Fitting a nanobody to a response regulator receiver domain

This site posed a problem of mixed chemistry: leucines, alanines and a tryptophan lay among charged side chains and backbone groups, so a binder had to cover greasy surface without stranding polar atoms away from water. The target was a response regulator receiver domain-containing protein from Neorhizobium alkalisoli, and the binder was a 114-residue nanobody.

Target sequence: MSREAWGTSMLHDKTILLVDDQALIVLELATTLEDAGADVVTFGNAPEALAWLQATTPSAAVLDYRVGADTSASIAKTLSERGVPVLFYSGMVDLAHLPDELLAHEWLNKPSSPEDLIARLQALTA

Starting nanobody: QVQLVESGGGLVQVGGSLRLSCVVSGSDGKLKLIGWYRQAPGKRREMVADINIDGRKIYAGSVKGRFTISRDNAKKTSYLQMNNVKPEDTGVYYCRLLQGYQYWGQGTQVTVSS

A model of the two together, with the target as the first chain:
């Protein structure tokens, strides 16, 4: 059994909320997370994710910072209030201009390896 | 121009301890997101530990309970305390800073020997 099979079970029983408006990135990330054992719920905009959150709480979230014309800041705030960890997975973002409460979350620049993404989510949900 | 300089690497015996430091220069304000990665020969660079602006820490499963990350905002320095080291901890340890952009240090070699 390879080490990759070990990695694919790292997120077993976890539900991951994925919010990103770029369809190819969503497909790649969802596939990566599902291969690691997660149940993945995806949205391409903040309003739909927030509506879903009214009835459901995920184990963790992977959020692009800019989602269409909005940001995912309100999603991150909602999840933080519930104690749910957030990983921002974003392109070039100027962290110097963001509120400190957003800097309390984990951040990973696009692109990053699937292994780094999974390791961070495992650490956050353990 | 942001620079990250790691230090504290070297030879350490199995079960021993070592403290790595990463000094950041050229950045504005307090450090945002800083962490440690490592790369063993023939392997991909992997996350070891990360500490956010609030001081919340995360660790790779392989080091949790043995390594401790910390930061000193006044000195713009992150530390990685490595305890009970194992042969698989051998590698080059890199500091990573996410501060609007991603910055990497040059790395410091850690070699665990019996």
């Amino acid at each position: 059994m390879s080490r990759e099979a070990w990695g694919t079970s790292m997120l077993h029983d976890k539900t991951i909320l994925l919010v990103d408006d770029q369809a190819l990135i969503v497909l790649e990330l969802a596939t990566t997370l599902e291969d690691a054992g997660a149940d993945v719920v995806t949205f391409g905009n903040a309003p739909e994710a927030l509506a879903w959150l009214q009835a459901t709480t995920p184990s963790a979230a992977v959020l692009d910072y800019r989602v269409g014309a909005d940001t995912s800041a309100s999603i991150a705030k909602t999840l933080s209030e519930r104690g749910v960890p957030v990983l921002f997975y974003s392109g070039m973002v100027d962290l110097a201009h963001l509120p400190d409460e957003l800097l309390a979350h984990e951040w990973l620049n696009k692109p990053s390896s699937p292994e780094d993404l999974i390791a961070r989510l495992q650490a956050l949900t353990a | 121009q942001v620079q990250l300089v790691e230090s504290g690497g070297g030879l350490v015996q199995v079960g021993g301890s070592l403290r790595l430091s990463c000094v950041v220069s050229g950045s504005d304000g307090k450090l945002k997101l800083i962490g440690w990665y490592r790369q063993a020969p023939g392997k991909r660079r992997e996350m070891v530990a990360d500490i956010n602006i609030d001081g919340r820490k995360i660790y790779a499963g392989s080091v949790k309970g043995r390594f401790t990350i910390s930061r000193d905002n006044a000195k713009k320095t992150s530390y990685l305390q490595m305890n009970n080291v194992k042969p698989e901890d051998t590698g080059v340890y890199y500091c990573r800073l996410l501060q609007g952009y991603q910055y990497w240090g040059q790395g410091t070699q850690v070699t665990v020997s019996s």

Every structure and outcome here reflects a prediction model's view of the interface, with nothing measured in a lab. Numbering runs sequentially along each chain rather than by an antibody scheme. All edits were to the nanobody, each made on the best design so far, called the parent.

Initially, all three CDR loops touched the target, as did the framework: the binder's Tyr37 hydrogen-bonded to target Asp116 and Arg120, and its Met47 rested against target Ala119 and Arg120.

Step 1. Leu33Gln replaced a CDR1 leucine that lay against target Leu103 and Trp107. According to the prediction, the variant bound better, and it became the parent. The glutamine still touched Trp107 and added hydrogen bonds to that residue's backbone and to target Glu106, while binder Lys32 gained contact with target Leu95. The amide probably satisfied polar groups that leucine could not.

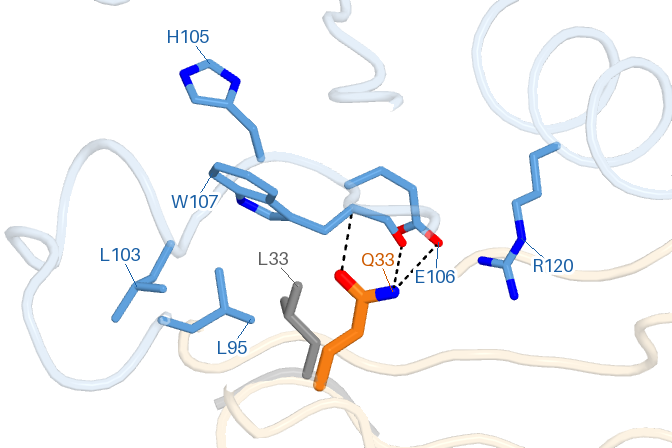
Leu33Gln beside target Glu106 and Trp107, with the old side chain gray, the new one orange and target residues blue. These views use one predicted model apiece and draw its polar contacts as dashes; the discussion ignores those that don't recur across predictions.

Step 2. Ile53Arg changed a CDR2 residue resting on target Leu103. The result was a large loss in predicted affinity. The arginine kept that contact and formed a salt bridge and a backbone hydrogen bond with target Asp100, but binder Lys32 lost target Leu95. Perhaps the new bonds could not repay the cost of desolvating and ordering a long, charged side chain.

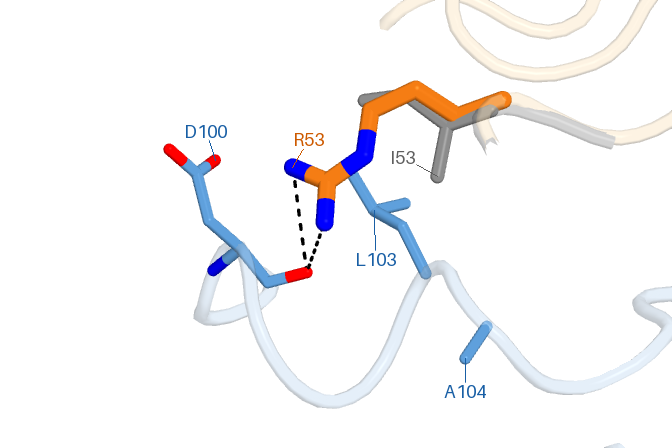
Ile53Arg with target Asp100, Leu103 and Ala104.

Step 3. Leu98Ile+Gly100Asn+Tyr101Trp altered CDR3, where the leucine had met target Leu95 and Trp107, the glycine had grazed target Val93, Asp94 and Leu95, and the tyrosine had covered target Met92. The variant was expected to lose much of the parent's affinity. It could not be placed reliably on the target, so no contacts singled out a responsible edit.

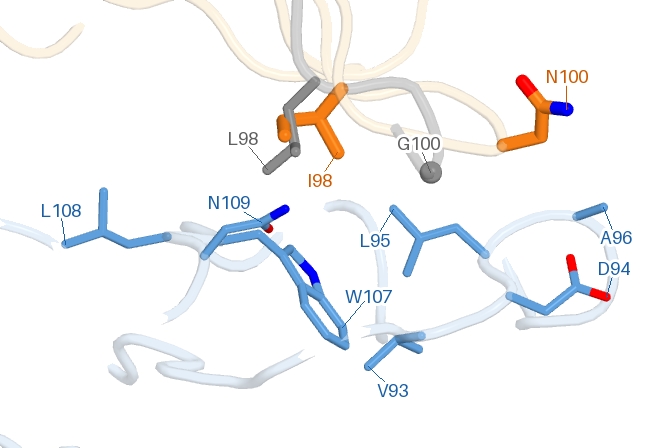
Leu98Ile+Gly100Asn near target Val93, Asp94, Leu95 and Trp107.

Step 4. Asp50Tyr+Arg56Gly+Gly100Met combined that CDR3 glycine with two CDR2 positions. The aspartate had formed a salt bridge with target Arg120 while lying near the like-charged target Glu106, and the binder's arginine had hydrogen-bonded to the backbone of target Ala104. From what the model said, these edits likely diminished binding greatly. No dependable binding mode emerged. Removing the polar links was a plausible cause, though inseparable from adding the methionine.

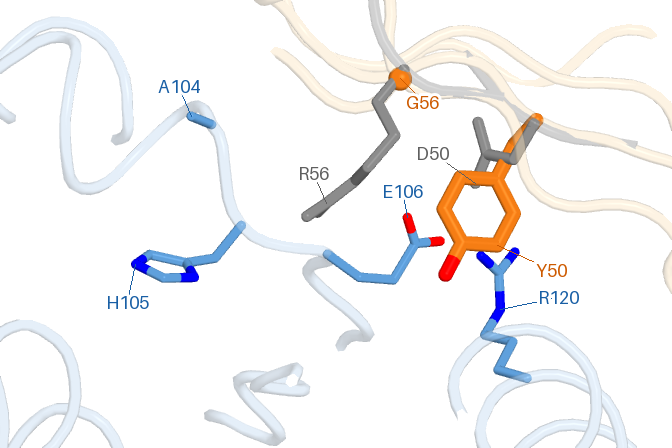
Asp50Tyr+Arg56Gly laid onto the parent's pose, with target Ala104, Glu106 and Arg120.

Step 5. Arg96Phe removed a positive CDR3 charge that sat close to target Arg120. With it in place, the modelled binder appeared to roughly match the parent, which was retained. The phenylalanine only brushed Arg120. Any relief of repulsion may have been offset by leaving an aromatic ring with little to cover.

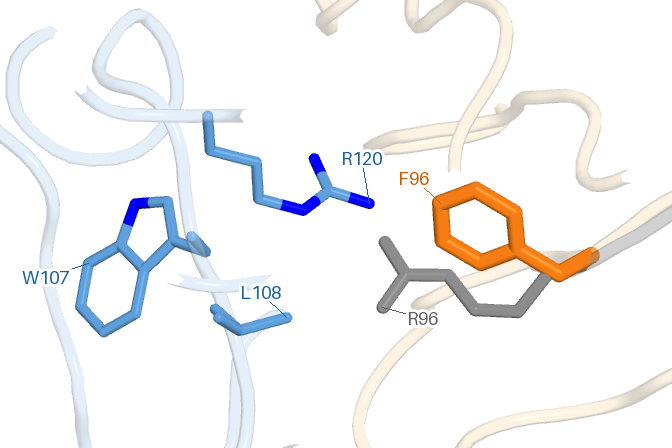
Arg96Phe with target Trp107, Leu108 and Arg120.

Step 6. Lys30Glu+Lys32Ile+Lys57Pro replaced three lysines. In CDR1, Lys30 had skimmed target Asp100 and Lys32 had lain across target Leu95 and Leu103, while Lys57 in CDR2 had no lasting contact. The prediction had this variant binding better, and all three edits were carried forward. Ile32 touched the same leucines, and the other new residues had no steady partner. Isoleucine plausibly suited that nonpolar patch better than lysine, but no variant isolated its contribution.

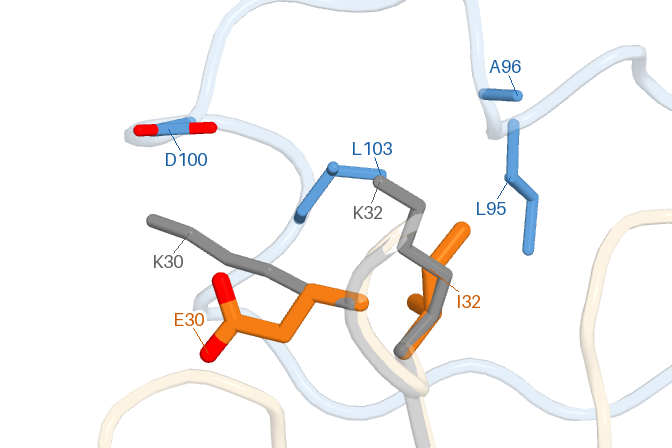
Lys30Glu+Lys32Ile with target Leu95, Ala96, Asp100 and Leu103.

Step 7. Leu98Met changed the CDR3 leucine seated against target Leu95 and Trp107. The computed result was a loss in affinity. Methionine kept both contacts and reached target Asn109, but binder Asn52 lost its packing against target Ala104. The longer, more flexible chain may have disturbed the fit elsewhere.

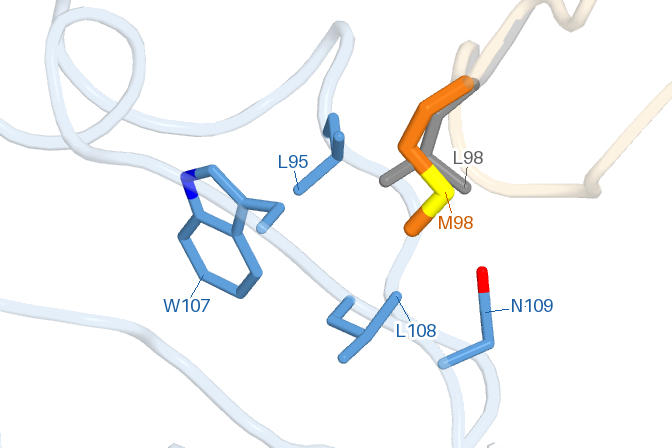
Leu98Met with target Leu95, Trp107 and Asn109.

Step 8. Gly29Ser added a side chain at a CDR1 position with no regular target contact. The variant was predicted to lose a great deal of affinity. Its placement was uncertain, and contacts did not explain the drop. Glycine allows backbone angles that other residues disfavor, so the loop's shape may have depended on it.

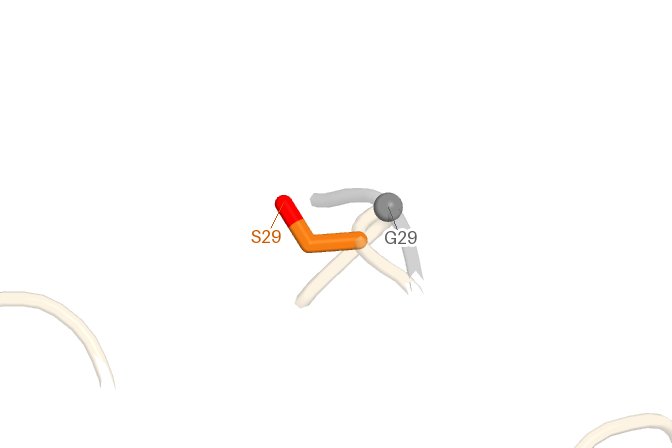
Gly29Ser laid onto the parent's pose, with no target residue close enough to draw.

Step 9. Gly100Leu enlarged the CDR3 glycine, which lightly touched target Met92, Val93, Leu95 and Asn109 in this parent. By the model's account, the edit likely weakened binding. The leucine pressed against target Met92 and Asp94, and binder Ile58 gained target Leu124. Added contact was evidently not enough, perhaps because leucine crowded a carboxylate or strained the loop.

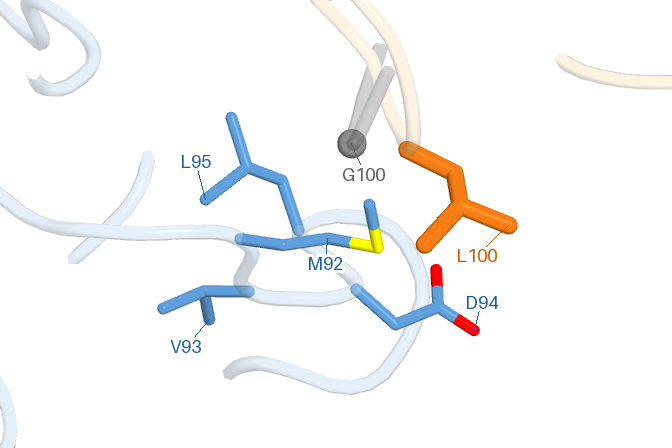
Gly100Leu with target Met92, Val93, Asp94 and Leu95.

Step 10. Gln33Leu+Ile58Leu+Gly100Asn involved every CDR. The glutamine had hydrogen-bonded to target Glu106 and the Trp107 backbone, the isoleucine had leaned on target Glu106, Arg120 and Ala123, and the glycine had made the light contacts just described. With these edits, the modelled binder appeared to fall far short of the parent. Neither new leucine held a steady contact, the asparagine merely grazed target Met92, and binder Tyr101 lost its packing there. This suggested a broadly displaced interface, with no single edit clearly to blame.

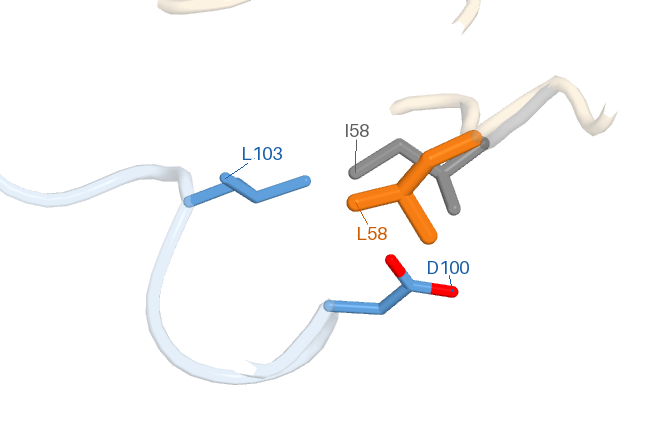
Ile58Leu with the parent laid onto the new pose, near target Asp100 and Leu103.

Step 11. Asp54Leu replaced a CDR2 aspartate that sat against target Ala104. According to the prediction, the variant bound better, making it the new parent. Leucine touched the same alanine, so the gain probably came from a better chemical match: a methyl group offers a carboxylate nothing in exchange for lost water, whereas leucine covers it favorably.

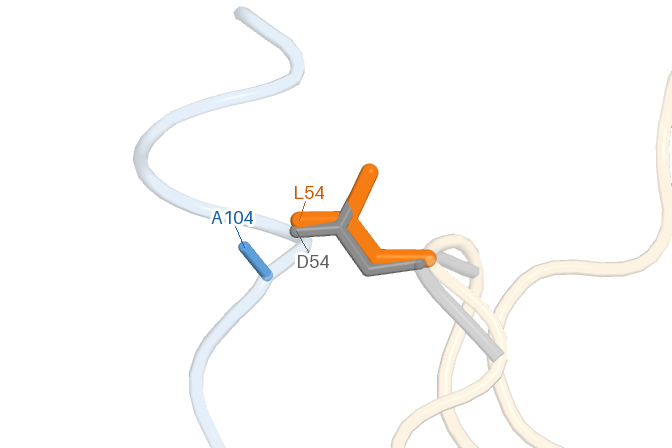
Asp54Leu with target Ala104.

Step 12. Gln99Trp changed a CDR3 residue in glancing contact with target Leu95. Assessed against the target, it showed a loss in predicted affinity. The tryptophan only skimmed target Ala96, suggesting that its large ring found no pocket to fill.

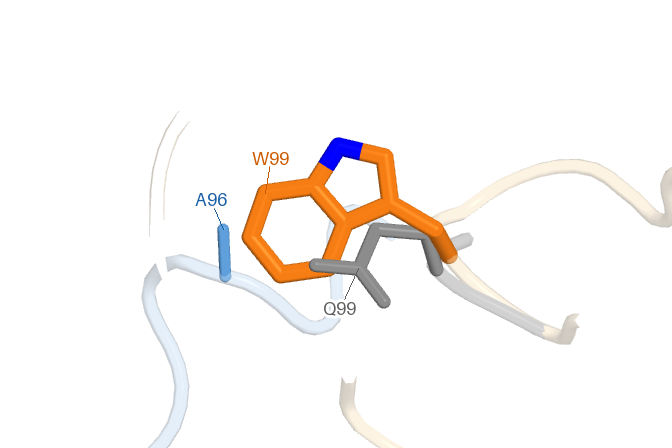
Gln99Trp with target Ala96.

Step 13. Asp50Glu lengthened the CDR2 acid that paired with target Arg120 close to target Glu106. The variant was expected to lose affinity heavily. The model settled on no reliable arrangement. Since the charge was unchanged, reach seemed to matter: an extra methylene could have spoiled the salt bridge or pushed the acid toward Glu106.

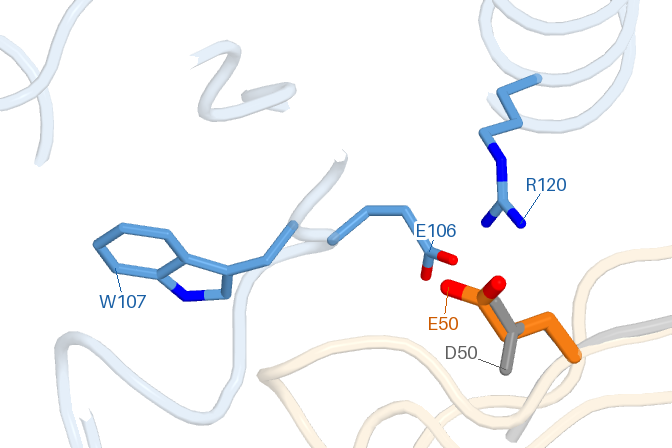
Asp50Glu laid onto the parent's pose, with target Glu106, Trp107 and Arg120.

Step 14. Ile32Arg+Leu54Arg+Gln102His replaced the CDR1 isoleucine on target Leu95, Ala96 and Leu103, the CDR2 leucine on target Ala104, and a CDR3 glutamine that just reached target Asn109. The model indicated that binding likely fell sharply. It gave no trustworthy complex. Putting charges on nonpolar patches was a reasonable suspect, consistent with steps 6 and 11, although the histidine could also have contributed.

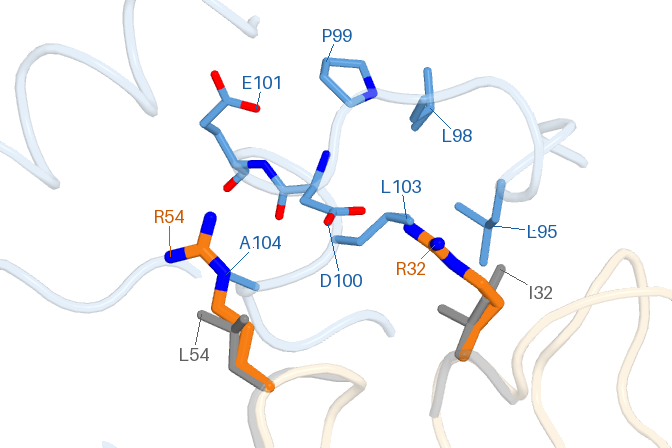
Ile32Arg+Leu54Arg laid onto the parent's pose, with target Leu95, Asp100, Leu103 and Ala104.

Step 15. Ile32Leu+Leu54Phe+Ile58Val revisited those CDR1 and CDR2 contacts and shortened the isoleucine spanning target Glu106, Arg120, Ala123 and Leu124. So edited, the binder appeared in the model to underperform the parent by a wide margin. Its position on the target was unresolved. All three residues stayed hydrophobic, so shape or size presumably mattered at one or more of them.

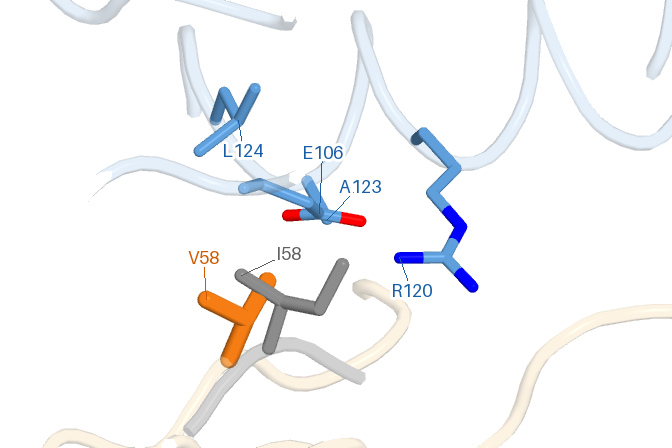
Ile58Val with target Glu106, Arg120, Ala123 and Leu124.

Step 16. Tyr101Phe removed the hydroxyl from the CDR3 ring lying on target Met92. Predicted binding was about the same, and the parent kept its tyrosine. Phenylalanine made the same contact, which suggested that the ring did the work.

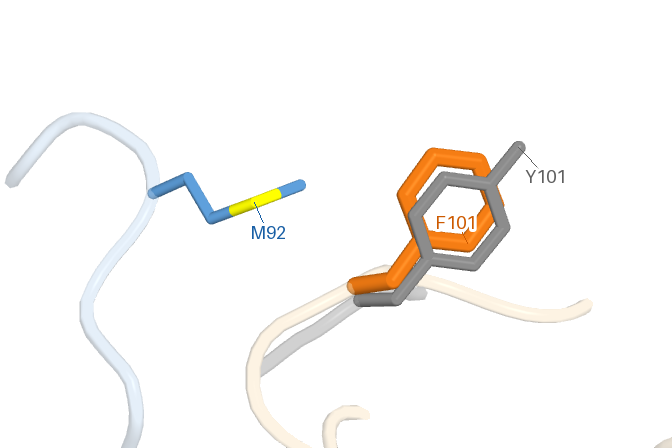
Tyr101Phe with target Met92.

Step 17. Asn52Gln extended a CDR2 amide that nestled against target Ala104 and hydrogen-bonded to its backbone. The computed outcome was a large loss in affinity. No convincing bound structure was found. A backbone partner has little freedom to move, so the longer side chain may have overshot it.

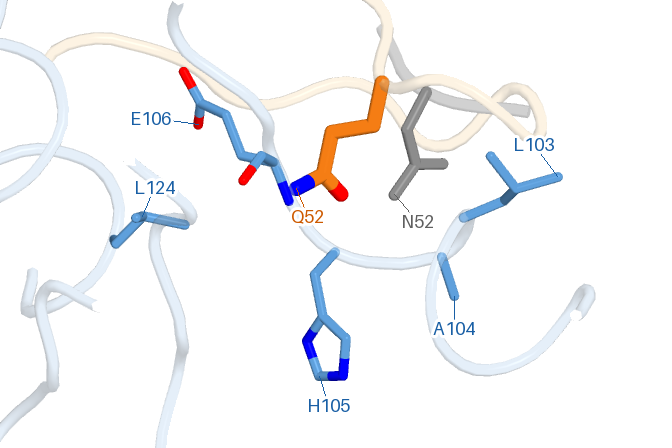
Asn52Gln with target Leu103, Ala104, His105 and Glu106.

Step 18. Gln33Leu, this time alone, replaced the CDR1 glutamine bonded to target Glu106 and the Trp107 backbone. The variant was predicted to lose much of the parent's affinity. Leucine still lay against Trp107 but made no hydrogen bonds, supporting the inference that those bonds explained the gain in step 1.

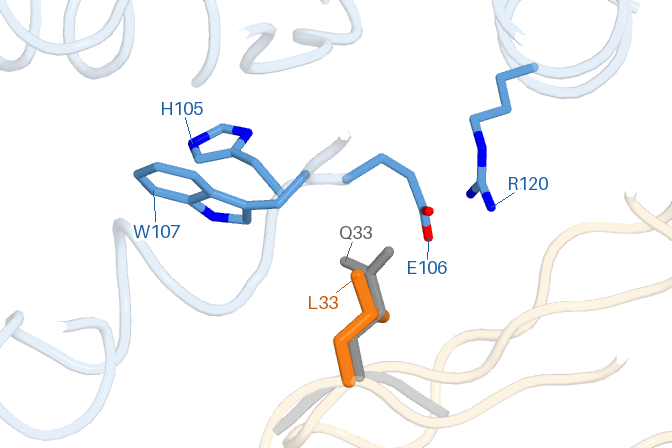
Gln33Leu with target His105, Glu106, Trp107 and Arg120.

The best design was the one from step 11, carrying Lys30Glu+Lys32Ile+Leu33Gln+Asp54Leu+Lys57Pro. It was predicted to bind far better than the starting nanobody, with a confidently modelled interface.

Final nanobody: QVQLVESGGGLVQVGGSLRLSCVVSGSDGELIQIGWYRQAPGKRREMVADINILGRPIYAGSVKGRFTISRDNAKKTSYLQMNNVKPEDTGVYYCRLLQGYQYWGQGTQVTVSS

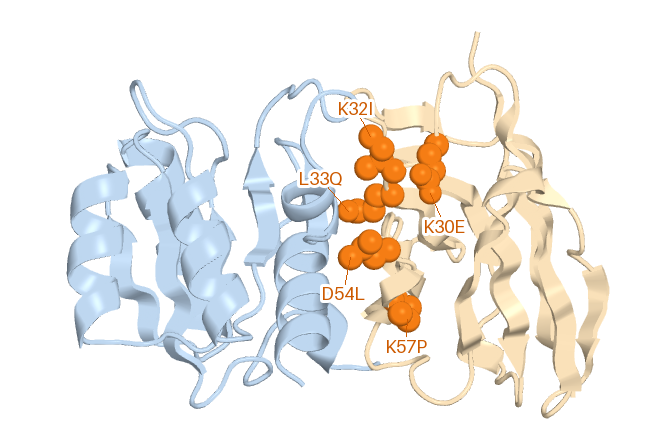
The whole final complex, with the target pale blue, the binder pale orange and side chains that differ from the start as orange spheres.

Overall, the predictions favored precisely sized polar residues surrounded by nonpolar packing. The binder's Gln33 served target Glu106 and the Trp107 backbone, its Asn52 met the backbone of target Ala104, and its Asp50 paired with target Arg120. Around them, binder Leu54 suited target Ala104, binder Leu98 suited target Leu95 and Trp107, and either tyrosine or phenylalanine at binder position 101 covered target Met92. The binder's Ile32 and Ile58 supplied further aliphatic packing, though they were only edited in combinations. Framework Tyr37 and Met47 engaged the target helix bearing Arg120 but were never varied.

The predictions disfavored lengthening binder residues 50 and 52, giving up the amide at 33, placing arginine at 53, methionine at 98 or tryptophan at 99, and replacing the glycines at 29 and 100. What they favored was short, well-aimed polar groups at 50 and 52, glutamine at 33, and aliphatic side chains rather than charges over the target's leucines and alanines.